# Reading side-chain changes in a minibinder

The target is an iron-sulfur cluster biosynthesis family protein from Pseudomonadota: MNNAKLVIPNCNEFMSIYGFDCEIDDAIQTVKFVNGDERVTLSFDLTVNSVRFLFYRKDCIVVDLYLEGLSELYLDENGNYLSFKFSNGLHILIKLYPQINITGTTLL

The starting minibinder has 94 residues: MSLEEYNRYYILYFLLRIARESEDLLVAEVANIAANVVAKHGKGSDEELAEKLERALDRDPEEQIEVLKEVMEKLFPEEEREKYADIFEKLFNR

The two are predicted to dock like this:
Amino acid sequence: MNNAKLVIPNCNEFMSIYGFDCEIDDAIQTVKFVNGDERVTLSFDLTVNSVRFLFYRKDCIVVDLYLEGLSELYLDENGNYLSFKFSNGLHILIKLYPQINITGTTLL
Amino acid sequence: MSLEEYNRYYILYFLLRIARESEDLLVAEVANIAANVVAKHGKGSDEELAEKLERALDRDPEEQIEVLKEVMEKLFPEEEREKYADIFEKLFNR
Repeated sequence: MNNAKLVIPNCNEFMSIYGFDCEIDDAIQTVKFVNGDERVTLSFDLTVNSVRFLFYRKDCIVVDLYLEGLSELYLDENGNYLSFKFSNGLHILIKLYPQINITGTTLL
Repeated sequence: MSLEEYNRYYILYFLLRIARESEDLLVAEVANIAANVVAKHGKGSDEELAEKLERALDRDPEEQIEVLKEVMEKLFPEEEREKYADIFEKLFNR
């Protein structure tokens, strides 16, 4: 299985630290966070180690970013951000507080 | 942080900002496609292009389109140019 070396926190861990809605359907783990009129959906395909970032404004998708090669996912213990590392060297940081946005990354 | 990593980070970040914030449908569509291409391929960097994208964040759609043309010309590999040929045509005819 392609995700044997990557550990994605289970839905209980996401919900307990971040308050995200989380569900699993057919090997896709989906985590949702809402802030006002904006929503972020993270979809992890556990069979190919991919993640899709969807940003919504008033239920319309405004950003759809799909990346493969997720090698590391870090959940900040205080619920402030998520950090993604990819096999191609890309790092992505999603800040959750005070507003949801994607920012640049460094190793944390 | 390497210069290549730095430039890729800012190019991706600014493209995502344009995609999220633009009210012009073509600009938003192209910026989102460009962000996916840049993130997927992860190679090549251009400090001047990153600075141009930063300056374009709050500018008119016409200025944003000009920078997006440069992104497509400089950073899209041939397979992506072929895949998105129709969008290239729309962008370059505007």

The site consists mostly of strands. Binder helix 1 lies against target residues including F55, V63, L90 and I102, while helix 2 meets the target's stretch from V63 to L67. Nothing here is measured: all structures and outcomes are computed.

Each step alters the parent sequence, meaning the best design so far.

## Step 1: Y to R at position 13, N to Q at position 36

Problem: Do these changes cost any predicted binding?

Solution: Yes, a great deal. In the parent sequence, Y13 rests on target T103, and N36 hydrogen-bonds to the backbone of target D64 and Y66. The variant has no reliable placement, and neither change can be blamed alone.

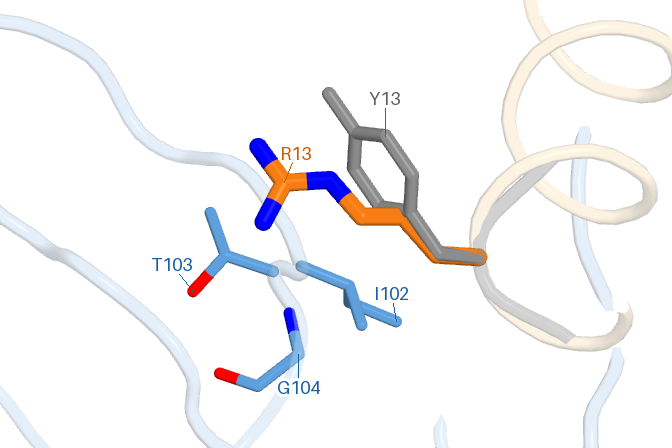
Y to R at position 13, overlaid on the parent pose, with the old side chain gray, the new orange, and target I102, T103 and G104 blue. Only one of the repeated predictions is pictured each time, with dashes for its possible hydrogen bonds; the discussion ignores those that don't recur across predictions.

## Step 2: A to Q at position 39

Problem: Is this variant predicted to be better, worse or tied?

Solution: Far worse. Binder A39, on helix 2, touches target L67 and makes a backbone hydrogen bond to target N88. No convincing complex emerges with glutamine, which may be too large here.

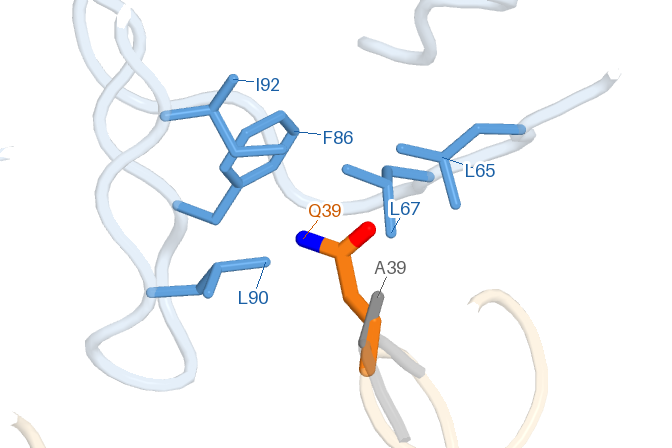
A to Q at position 39, overlaid on the parent pose near target L67 and F86.

## Step 3: E to Y at position 5, N to K at position 32

Problem: Would these changes give a firmer predicted hold?

Solution: No, a far weaker one. Binder E5 only grazes target G89, whereas binder N32 hydrogen-bonds to the target's D64 backbone. Losing that bond may matter, but the variant's pose is too uncertain to tell.

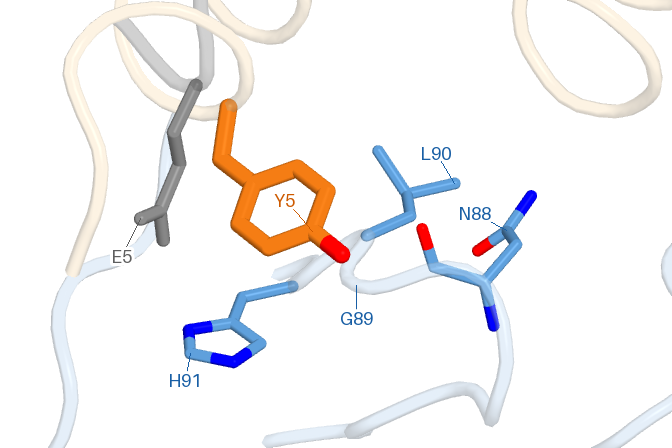
E to Y at position 5, overlaid on the parent pose near target G89.

## Step 4: L to E at position 12, A to V at position 19

Problem: Imagine making both changes. How does predicted affinity compare?

Solution: It is far lower. Binder L12 leans on target L90, and binder A19 skims target V62 and V63. The variant cannot be placed reliably; a charge beside leucine is one possible cause.

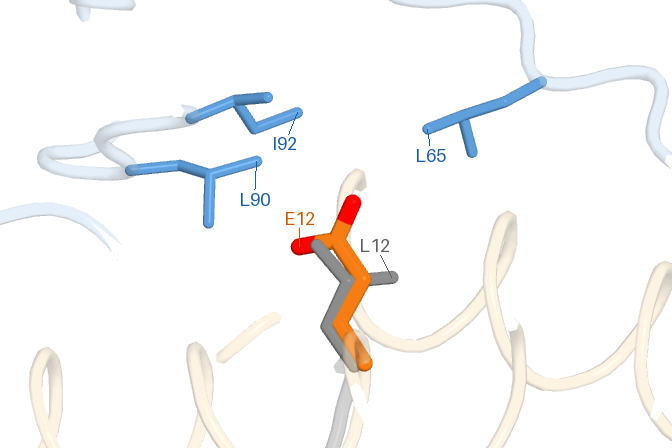
L to E at position 12, overlaid on the parent pose near target L90.

## Step 5: L to S at position 16

Problem: Is there a predicted cost to binding?

Solution: Yes, a large one. Binder L16 nestles against target V63 and I102. Small, polar serine probably cannot replace that hydrophobic contact, and no dependable pose results.

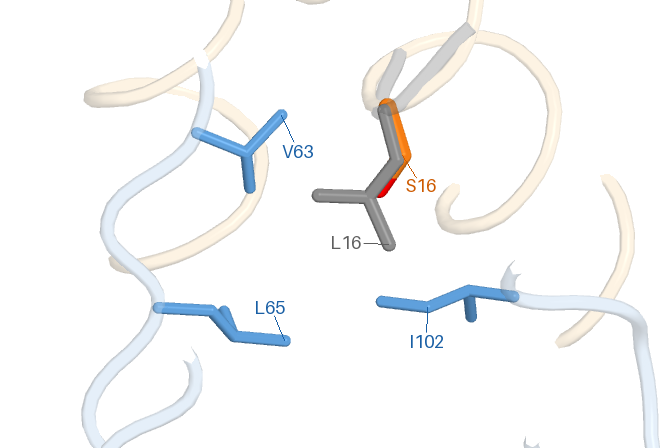
L to S at position 16, overlaid on the parent pose near target V63 and I102.

## Step 6: A to T at position 39

Problem: Which tag fits the prediction: better, worse or tie?

Solution: Worse, by far. Threonine branches close to the backbone, perhaps crowding the spot where alanine meets target L67. Its own contacts remain uncertain.

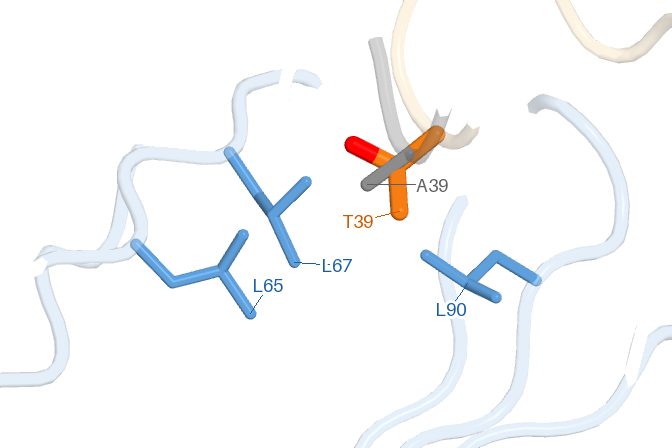
A to T at position 39, beside target L65, L67 and L90.

## Step 7: A to F at position 39

Problem: With phenylalanine, would the modelled binder hold more firmly?

Solution: No, far less firmly. A hydrophobic ring might seem to suit target L67, yet no trustworthy pose appears. Alongside glutamine and threonine, this suggests a size limit.

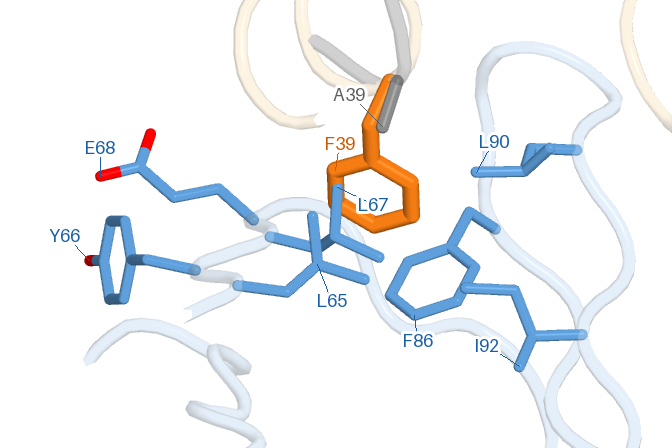
A to F at position 39, overlaid on the parent pose near target L67 and F86.

## Step 8: Y to F at position 10, R to M at position 20

Problem: Picture this pair on helix 1. What happens to predicted affinity?

Solution: It rises, and both changes carry forward. Binder R20 forms a salt bridge with target E38 but sits near the target's positive R57. Methionine removes both interactions and lies against target F53, F55, V63, N101 and I102, a largely hydrophobic patch that may prefer a neutral partner.

Binder position 10 has no steady contact either way, though it may still contribute. The pose also shifts: binder Y9 leaves target G104, and binder A39 loses its hold on target L67 and N88.

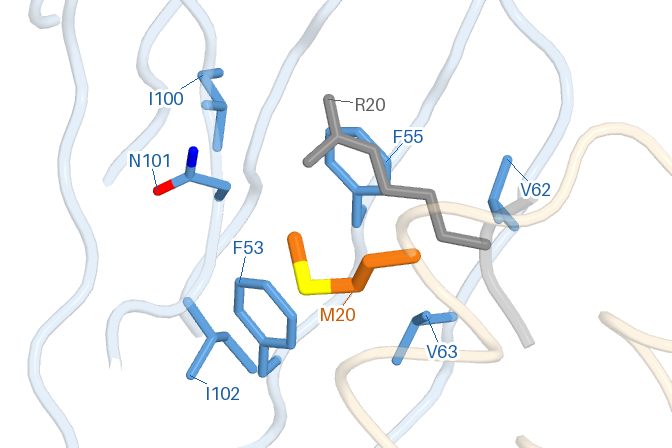
R to M at position 20, beside target F53, F55 and I102.

## Step 9: L to W at position 16, N to L at position 36

Problem: Does this pair sacrifice predicted binding?

Solution: Yes, heavily. Tryptophan may overfill the space binder L16 occupies against target L65 and I102, and leucine cannot supply binder N36's side-chain hydrogen bonds. Without a credible pose, either explanation remains open.

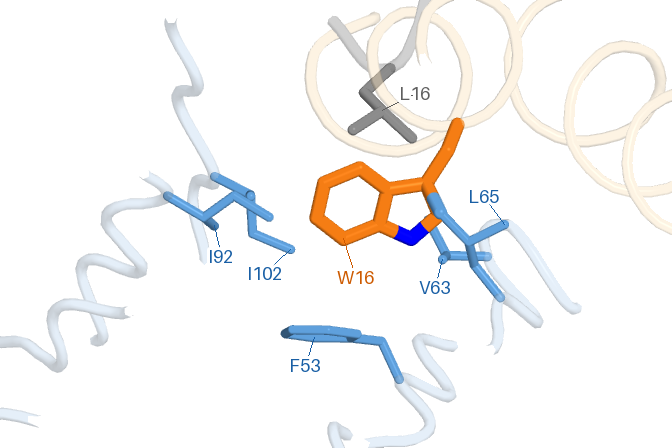
L to W at position 16, beside target L65 and I102.

## Step 10: Y to R at position 9

Problem: Better, worse or a tie in the prediction?

Solution: A tie, so the parent sequence stays. Binder Y9 contacts target L90 and L107. Arginine keeps the L90 contact and hydrogen-bonds to the backbone of target N88 and G89, apparently an even trade.

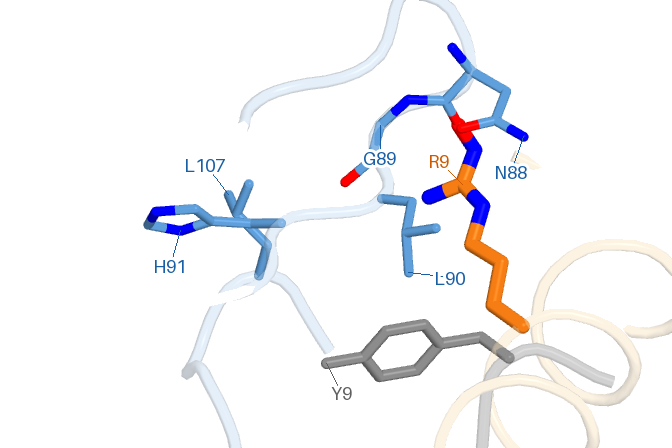
Y to R at position 9, beside target N88, G89 and L90.

## Step 11: Y to L at position 13

Problem: Would leucine tighten the predicted grip?

Solution: Yes, and the change is kept. Binder Y13 touches target I102 and G104 and hydrogen-bonds to the latter's backbone. Leucine retains only the packing against G104, so the contacts do not explain the gain.

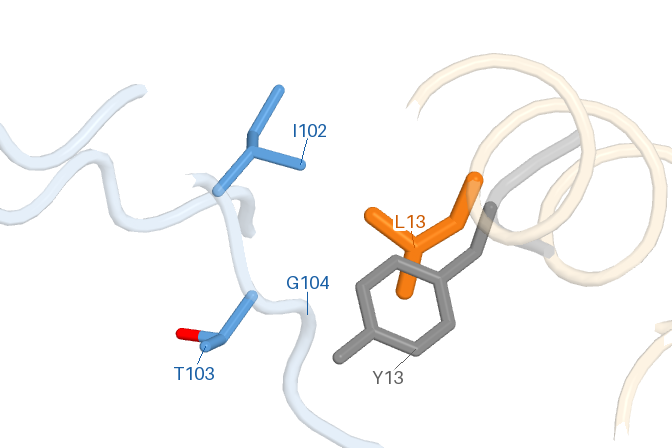
Y to L at position 13, beside target I102, T103 and G104.

## Step 12: A to W at position 39

Problem: Suppose only this residue differs. How does expected affinity compare?

Solution: It is lower. Binder A39 now just brushes target Y66 and L67. Tryptophan reaches target L67 and F86, but accommodating its bulk may cost more than those contacts return.

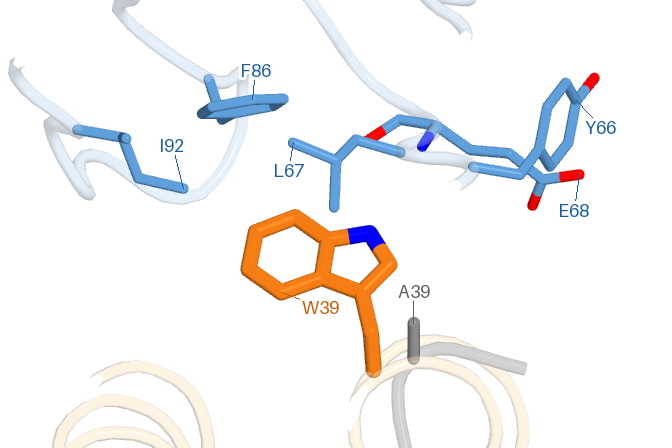
A to W at position 39, beside target L67 and F86.

## Step 13: Y to L at position 6, L to F at position 16

Problem: Is any predicted binding lost?

Solution: Yes. Binder position 6 hardly meets target T106 with either residue. Binder F16 keeps leucine's contacts with target L65 and I102 and adds F53, V63 and I92. Crowding is possible, but the contacts alone do not account for the loss.

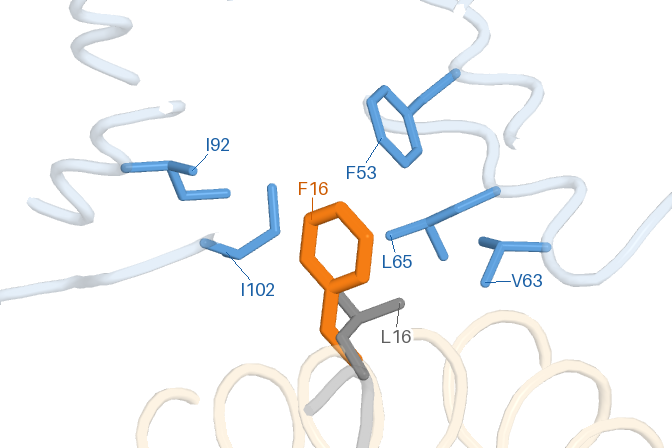
L to F at position 16, beside target F53, L65 and I102.

## Step 14: N to Q at position 36

Problem: How would you label the prediction: better, worse or tie?

Solution: Worse. Binder N36 hydrogen-bonds to the backbone of target D64 and Y66 and touches L65. Glutamine keeps only the D64 bond, suggesting that its extra carbon misaligns the amide.

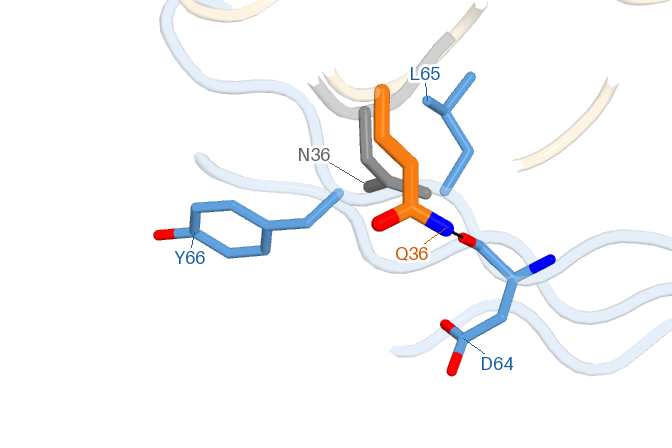
N to Q at position 36, beside target D64, L65 and Y66.

## Step 15: Y to N at position 9

Problem: Given asparagine here, would the modelled hold be firmer?

Solution: Yes, far firmer, and the change enters the parent sequence. Binder Y9 by now hydrogen-bonds to target N88 and touches L90. Asparagine preserves both interactions and adds bonds to the target's N88 backbone and T106. Its shorter side chain may let helix 1 settle closer: binder M1 gains contact with target L108, and binder L13 with target L90 and T105, although binder M20 leaves target F53.

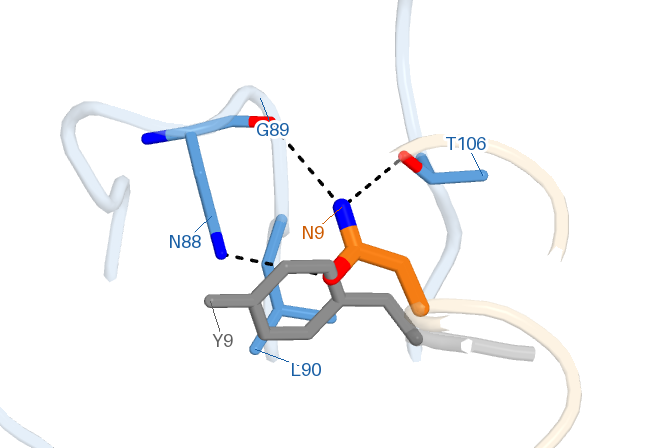
Y to N at position 9, beside target N88, L90 and T106.

## Step 16: M to Q at position 20, N to S at position 36

Problem: Imagine these two together. Where does predicted affinity go?

Solution: Higher, and both are kept. Binder Q20 preserves methionine's contacts with target F55, V63 and I102, trades N101 for V62, and adds a hydrogen bond to the I102 backbone. Binder S36 gives up asparagine's bonds and scarcely reaches the target. The new bond may outweigh that loss, but neither change is tested alone.

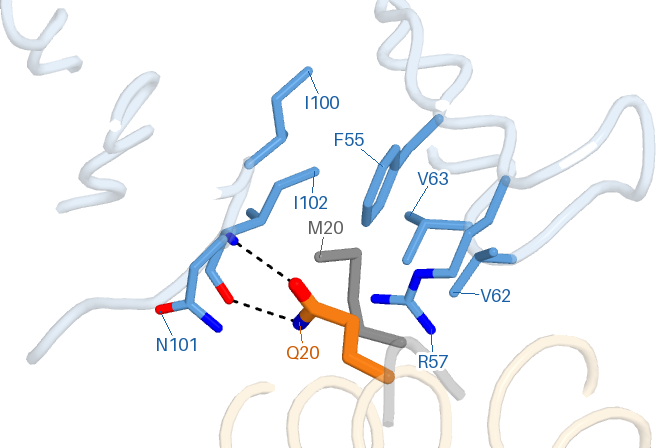
M to Q at position 20, beside target F55, V62 and I102.

## Step 17: N to V at position 32

Problem: Does valine cost anything in predicted binding?

Solution: Yes, so it is set aside. Binder N32 touches target V63 and hydrogen-bonds to the D64 backbone. Valine instead meets target V62, and the missing bond plausibly explains the decline.

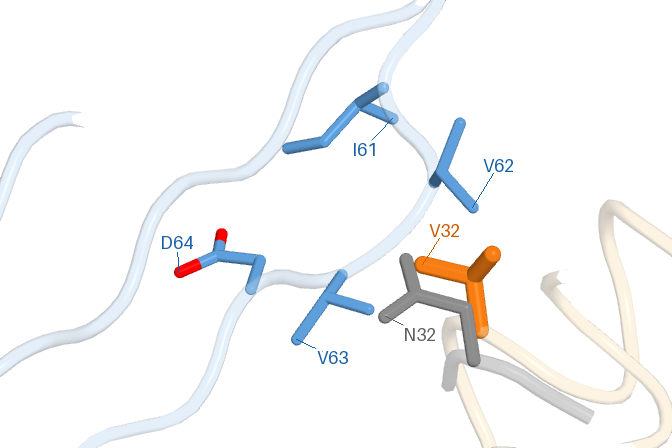
N to V at position 32, beside target V62, V63 and D64.

## The resulting design

The best design carries N9, F10, L13, Q20 and S36, and is predicted to bind far better than the start: MSLEEYNRNFILLFLLRIAQESEDLLVAEVANIAASVVAKHGKGSDEELAEKLERALDRDPEEQIEVLKEVMEKLFPEEEREKYADIFEKLFNR

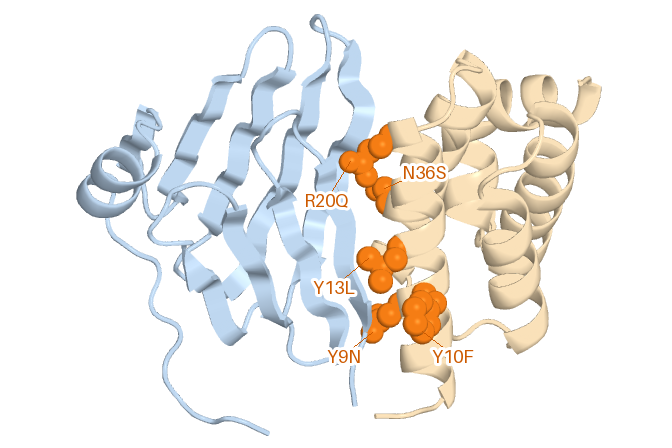
The final complex, with the target pale blue, the binder pale orange and side chains that differ from the start as orange spheres.

## What this target wants

The predictions favor neutral amides that reach the target's backbone: binder N9 at target N88, binder Q20 at target I102, and binder N32 at target D64. The evidence is clearest for N9, while Q20 is tested only alongside S36. Between the amides of helix 1, they favor leucines at binder positions 13 and 16, covering target L90, V63 and L65. Binder M1, Y6 and F10 add packing along target T106 to L108.

The predictions discourage enlarging binder A39, or placing serine at position 16, valine at 32 or glutamine at 36. Aromatic rings at 16 and charges at 12, 13 or 32 also fare poorly, though these are tried only in pairs. Overall, the models favor well-placed hydrogen bonds and moderately sized hydrophobic side chains over added bulk.